# Side-chain replacements in a minibinder against a PadR family regulator

The starting design was a 67-residue, three-helix minibinder modelled against a mostly helical surface of a PadR family transcriptional regulator from Cystobacterineae. None of the binders was made or tested, and all structures and binding effects were computed.

Target sequence: MSTINVPPPRGSLLQGTLDLLILRILALGSHHGHGIAMAIQARSGDTLLVDHGSLYPALQRLESRGWISGAWGISDNGRRARFYSLTAAGRRQFAVERGRWNRLVESIARVMEPNSTPEKA

Starting sequence: SQEEEDERYLKILISIILILMGDDPKVRRMAAKVLKGFRSMSPEKRERLLQILESAIFDLIEAAENQ

Folding the sequences together gives this model.
Amino acid sequence: MSTINVPPPRGSLLQGTLDLLILRILALGSHHGHGIAMAIQARSGDTLLVDHGSLYPALQRLESRGWISGAWGISDNGRRARFYSLTAAGRRQFAVERGRWNRLVESIARVMEPNSTPEKA
Amino acid sequence: SQEEEDERYLKILISIILILMGDDPKVRRMAAKVLKGFRSMSPEKRERLLQILESAIFDLIEAAENQ
Repeated sequence: MSTINVPPPRGSLLQGTLDLLILRILALGSHHGHGIAMAIQARSGDTLLVDHGSLYPALQRLESRGWISGAWGISDNGRRARFYSLTAAGRRQFAVERGRWNRLVESIARVMEPNSTPEKA
Repeated sequence: SQEEEDERYLKILISIILILMGDDPKVRRMAAKVLKGFRSMSPEKRERLLQILESAIFDLIEAAENQ
């Protein structure tokens, strides 16, 4: 139940996952800041919208932790931009066991069965 | 309506999961089945489904923060 004067905290979930989304995009290749936001939006079919007010503080936080590194380069439009890359520490931080995702898929399948009961933990 | 809000939230959760692990065909097939079947599910199944998806994402966030 929401305890504040703003809409329920569904948007809070997105903010909590932004760091992971950035790390995943950068695991696929280096990007400048705006490019990271575009990749998240494109890969989600514009379901996930990333504003600059959330993006750049997240990038600063990840860089200060040593999980990503920035370097100046030239973007596709010929302008200077700061490009981000995943560090070895960042790869370790984002390491996701495939067993976790297999268990998710199995749990969802069980819920979707007719007359199913939830599996106990 | 509650159903419309829940479906919108489902799409957000599925979008996050697809970015994180969408290169796995099992994950993509799961996402497609959930999106197609959500409206025909009972309210209890809808709630359970959202809880499972939400918990999977929060557990990943918590695991990352504890490293």

On binder helix 1, Ile16, Ile19 and Leu20 covered a patch around the target's Leu21 and Leu48, while Ile17 and Met21 met target Trp101. Asp23, in the following binder loop, formed a salt bridge with target Arg24. Helices 2 and 3 lay against the target's nonpolar stretch from Leu104 to Met112, and helix 3 continued toward target Gly16 and Gln93.

## E65L

E65L was flagged as probably tighter than the starting design in predicted binding. Near the end of helix 3, Glu65 had only grazed target Gln93. Leucine packed against the target's Gly16, Asp19, Leu20 and Trp67 and made a backbone hydrogen bond to target Arg65. A nonpolar side chain plausibly suited this partly hydrophobic patch better than a carboxylate, which target Asp19 would repel. This variant became the parent sequence.

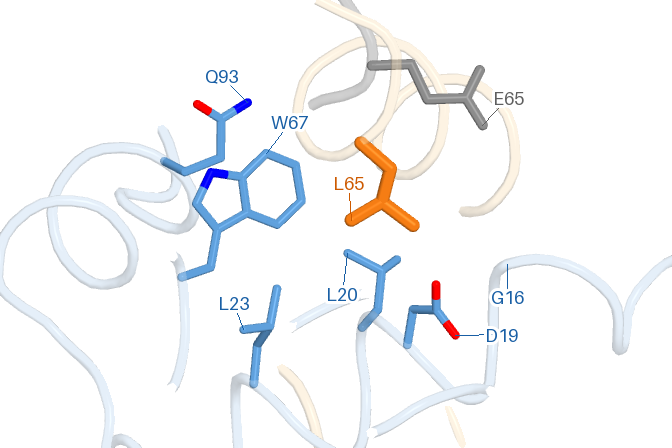
E65L is shown with the old side chain in gray, the new one in orange and target residues, including Asp19, Leu20 and Trp67, in blue. Each close-up shows one of several predicted models, with close polar atoms joined by dashes; the text goes by what most predictions agree on, which may be fewer bonds.

## M21W, D23L and I61L

Per the model, M21W, D23L and I61L together probably impaired recognition of the target severely. Leucine at loop position 23 could not keep the salt bridge to target Arg24. Binder Trp21 retained methionine's partners, target Val96 and Trp101, and binder Leu61 added target Thr17, while binder Leu65 lost target Gly16. The missing charge pair was a plausible cause, though it was not isolated. The parent sequence was kept.

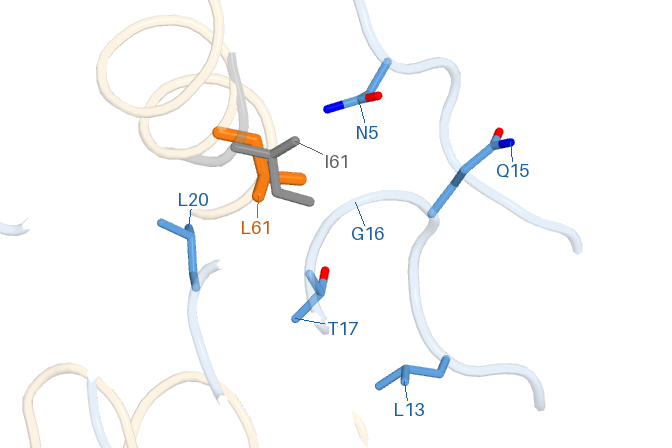
I61L is shown with target Leu13, Gly16, Thr17 and Leu20.

## A63E

When A63E was made in the parent sequence, predicted binding stayed about level. On helix 3, alanine had brushed target Gln93 and Arg100, and glutamate formed a salt bridge with the latter. Such pairs often barely repay the cost of shedding water, which may explain the result. The replacement was not retained.

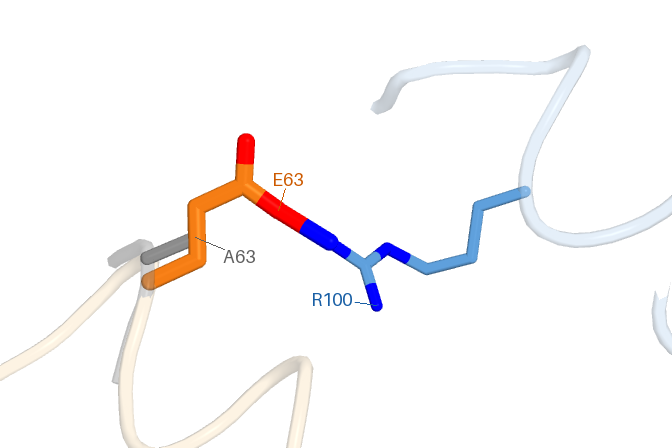
A63E is shown with target Arg100.

## R8Q

R8Q was predicted to be probably indistinguishable from the parent sequence and was set aside. Arg8, on helix 1, had no stable target contact, and glutamine only skimmed target Thr47, suggesting a peripheral position.

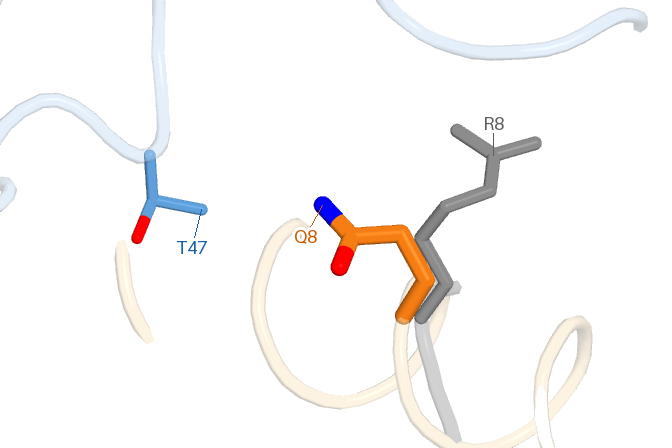
R8Q is shown with target Thr47.

## I52L

According to the model, I52L probably left recognition intact. Both isomers packed from helix 3 against target Ser107 and Ile108, so the site appeared to accept either branching pattern. A new contact between binder Ile12 and target Leu48 brought no evident benefit, and isoleucine was kept.

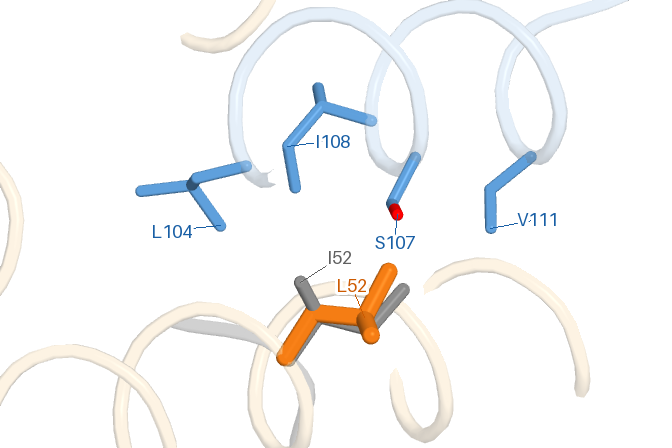
I52L is shown with target Leu104, Ser107, Ile108 and Val111.

## D6A

With D6A in the binder, computed binding held steady. Neither side chain at this helix 1 position engaged the target consistently, so the charge seemed dispensable. Binder Lys33 gained contact with target Met112, but the variant was not adopted.

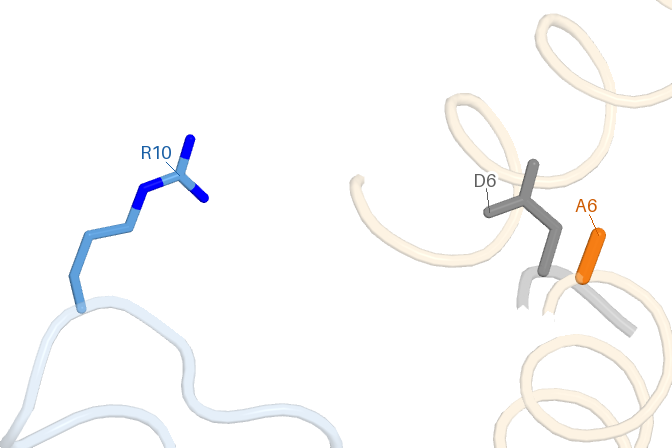
D6A is shown with target Arg10.

## I12V, K45M and F58Y

I12V, K45M and F58Y were flagged as probably equivalent to the parent sequence in predicted binding. On helix 3, Lys45 had packed against target Val111 and hydrogen-bonded to the backbone of target Glu113, whereas methionine made only glancing contact. Binder residue 58 shifted from target Leu13 to Leu14, and binder residue 12 remained marginal. New contacts, including binder Leu60 with target Arg100, may have offset the loss. The parent sequence stood.

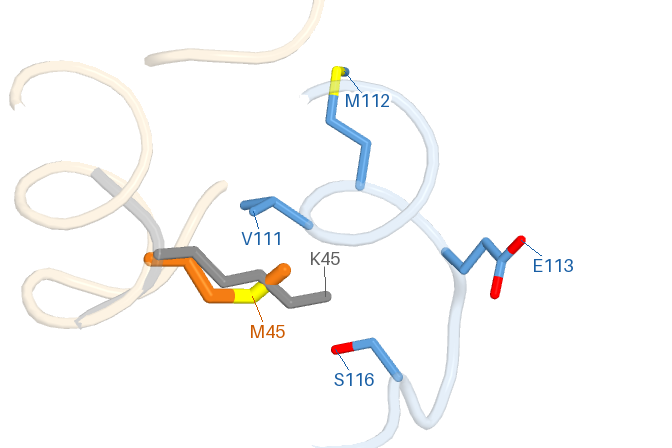
K45M is shown with target Val111, Met112, Glu113 and Ser116.

## Y9W, F58L and D59E

Per the model, Y9W, F58L and D59E probably preserved recognition. On helix 1, Trp9 kept target Leu13 and exchanged target Arg10 for Pro9. On helix 3, Leu58 lost phenylalanine's contact with target Leu13, while the longer Glu59 formed a salt bridge with target Arg100. These changes may have cancelled or each mattered little, and none was carried forward.

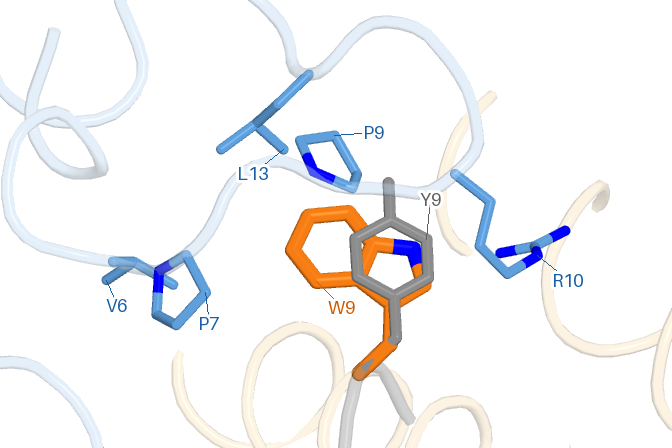
Y9W is shown with target Pro9, Arg10 and Leu13.

## S15Q, L60I and A64F

When S15Q, L60I and A64F were made, predicted binding went down, and the variant was dropped. Binder Gln15 kept serine's partners, target Ser44, Thr47 and Leu48. On helix 3, Ile60 added target Arg100, and Phe64 added target Leu20 while keeping its backbone hydrogen bond to target Gln93. The contacts did not explain the decline.

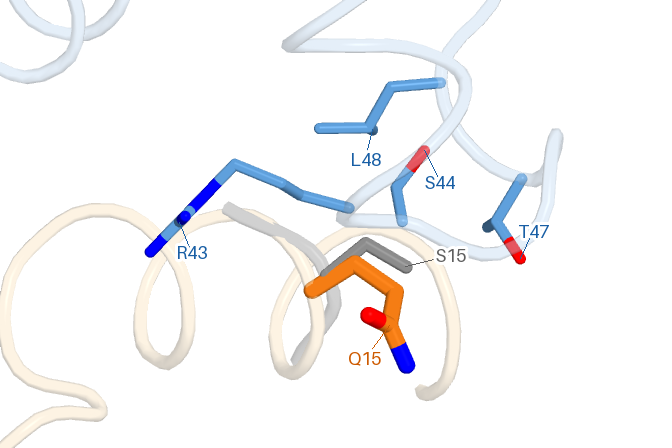
S15Q is shown with target Arg43, Ser44, Thr47 and Leu48.

## Y9K, L13A and D24Q

The variant with Y9K, L13A and D24Q was modelled as probably looser than the parent sequence, which was kept. Binder Lys9 lost tyrosine's packing against target Arg10 and Leu13, and binder Ala13 lost a faint contact with target Leu13. In the binder loop, D24Q traded a salt bridge with target Arg98 for packing against target Trp101. Losing either the ring or the charge pair could have contributed.

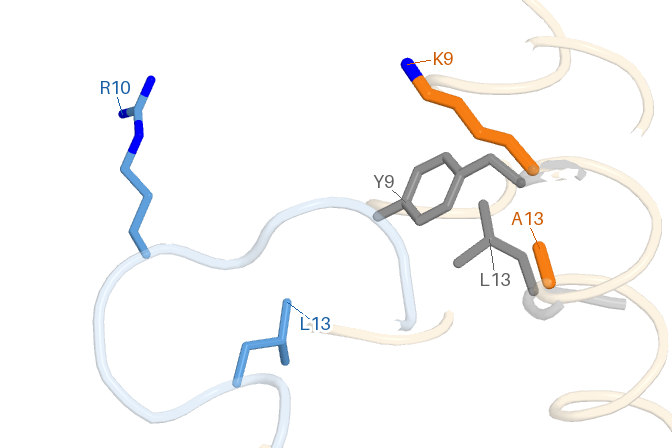
Y9K and L13A are shown with target Arg10 and Leu13.

## A56L, L60K and A64L

In the model, A56L, L60K and A64L, all on helix 3, probably caused a large loss of recognition. Lys60 gave up target Trp101, which binder Leu56 now reached, and placed a charge near target Leu20. Binder Leu64 spread over target Leu20, Leu23 and Trp67, while its neighbour Leu65 lost target Gly16, Asp19 and Leu20. Crowding and a charge in nonpolar surroundings were both plausible costs. The variant was discarded.

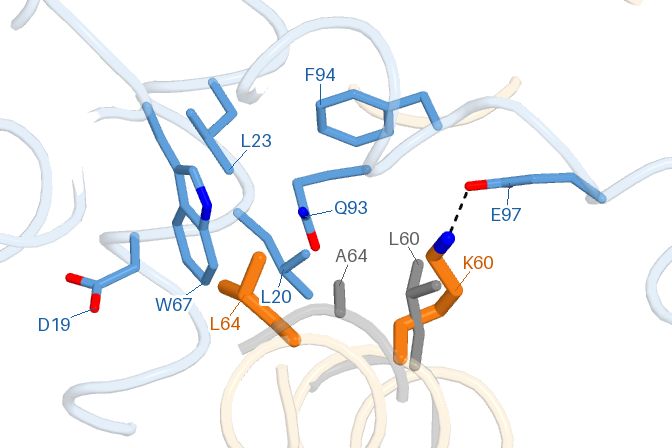
A64L and L60K are shown with target Leu20, Leu23, Trp67 and Gln93.

## I16L, K26I and M41W

With I16L, K26I and M41W in place, predicted binding fell sharply. On helix 2, Ile26 could not make lysine's hydrogen bond to target Asn102. Binder Leu16 added target Leu21, and binder Trp41 stayed on target Met112. Binder Ile17, Ile19 and Leu20 lost target Trp101, Ile40 and Phe94, respectively, suggesting that helix 1 sat differently. No single replacement could be blamed, and none was retained.

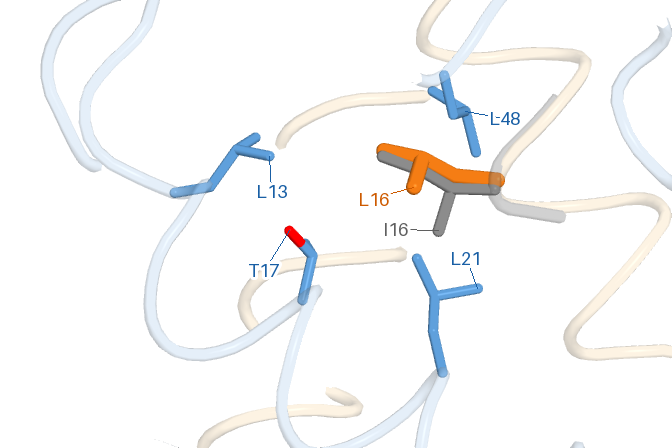
I16L is shown with target Leu13, Thr17, Leu21 and Leu48.

## S15N, E47R and R48D

S15N, E47R and R48D were flagged as probably loosening predicted binding. Binder Asn15 hydrogen-bonded to target Thr47 but no longer packed against it or target Leu48. On helix 3, position 47 remained clear of the target, Asp48 kept target Val111, and Leu60 lost target Leu20. The new hydrogen bond may not have repaid the lost packing. The parent sequence was unchanged.

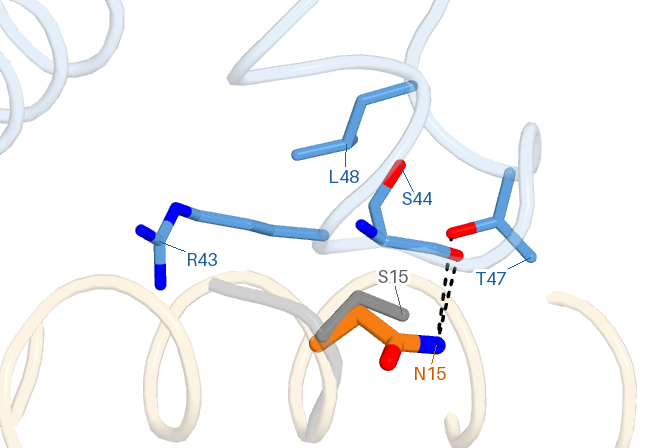
S15N is shown with target Arg43, Ser44, Thr47 and Leu48.

## S15Q, I19F and V34P

Per the model, S15Q, I19F and V34P probably impaired recognition greatly. Binder Gln15 kept serine's contacts, and binder Phe19 extended to target Ile25 and Leu48. Pro34 packed against target Ile108 and Met112, but proline lacks the amide hydrogen that a helix uses and may have distorted helix 2. On helix 3, Leu49 and Ile52 lost target Ile108, and Lys45 no longer packed against target Val111. The variant was dropped.

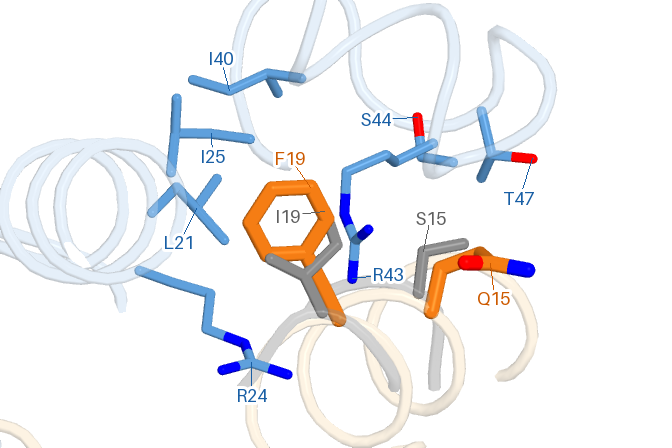
I19F and S15Q are shown with target Leu21, Arg24, Ile25, Ile40 and Ser44.

## I17H, L53I and F58Y

When I17H, L53I and F58Y were made, expected binding stayed about the same. Binder His17 kept target Trp101, and binder Ile53 kept target Ile108, although binder Ile52 lost it. Binder Tyr58 had no lasting contact, again suggesting that phenylalanine's packing against target Leu13 was dispensable. The parent sequence was kept.

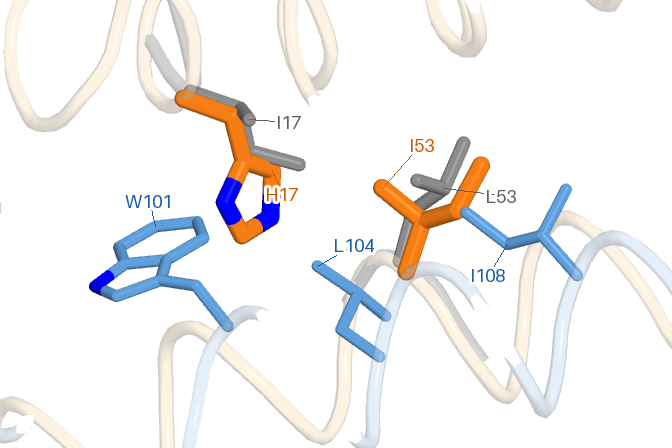
I17H and L53I are shown with target Trp101, Leu104 and Ile108.

## I17V, M41L and L60A

The variant with I17V, M41L and L60A was predicted to be probably tighter than the parent sequence. Binder Val17 met target Leu104 as well as Trp101, and loop residue Leu41 kept target Met112. Binder Ala60 retained target Trp101 but released target Leu20, as did binder Leu65. Binder Leu53 gained target Leu104, and binder Lys45 gained a hydrogen bond to the backbone of target Val111. Smaller side chains may have let the helices settle around the target tryptophan, although no replacement was isolated. All three entered the parent sequence.

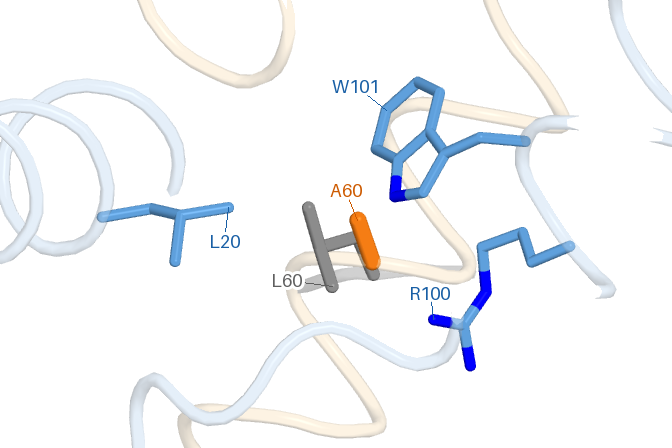
L60A is shown with target Leu20, Arg100 and Trp101.

## I57F

According to the model, I57F probably impaired recognition severely relative to the new parent sequence. On helix 3, Ile57 had scarcely reached target Thr17. Phenylalanine packed against target Trp101, while binder Val17 lost that residue and binder Ser15 lost target Ser44 and Leu48. The ring appeared to displace part of helix 1 from the target, and the replacement was discarded.

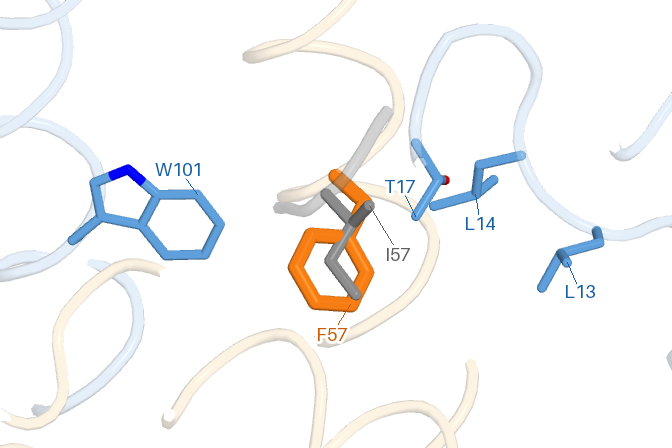
I57F is shown with target Leu13, Leu14, Thr17 and Trp101.

## E65L, I17V, M41L and L60A in the final design

The best design overall carried E65L, I17V, M41L and L60A. It was predicted to bind better than the starting design, and its interface was modelled with confidence.

Final sequence: SQEEEDERYLKILISIVLILMGDDPKVRRMAAKVLKGFRSLSPEKRERLLQILESAIFDAIEAALNQ

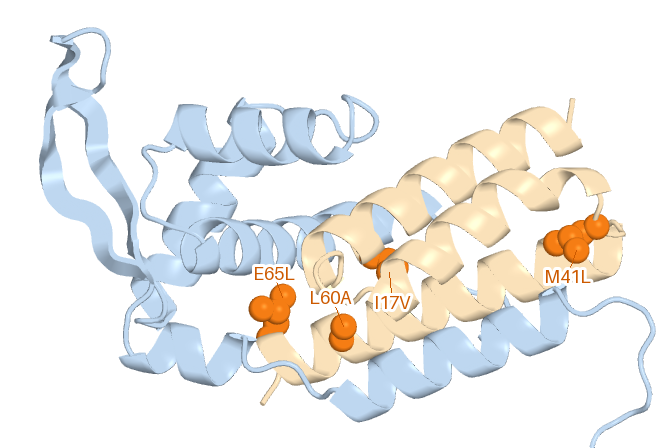
The final complex is shown with the target in pale blue, the binder in pale orange and side chains that differ from the start as orange spheres.

## What the predictions favored

The predictions favored a broad nonpolar face. Binder Ile16, Ile19 and Leu20 covered the region around target Leu21 and Leu48, and binder Met30, Leu49, Ile52 and Leu53 gathered around target Ile108. Leucine was preferred to glutamate at binder position 65, beside target Asp19 and Trp67. Near target Trp101, the best combination had small nonpolar residues at binder positions 17 and 60, alongside Met21.

The predictions also favored keeping binder Ser15 against target Ser44, Thr47 and Leu48, an acid at binder position 23 for target Arg24, and a hydrogen-bond donor at binder position 26 for target Asn102, although these were only changed in combinations. Binder positions 6, 8, 52, 58 and 63 tolerated the replacements tried, and variants with new salt bridges to target Arg100 showed no gain.

The clearest feature to avoid was a bulky ring at binder position 57. Combined variants also argued, less directly, against lysine at binder positions 9 and 60, large residues at position 64 and proline within helix 2. Larger side chains often reached more of the target without improving predicted binding, and fared worst when other binder residues lost their packing.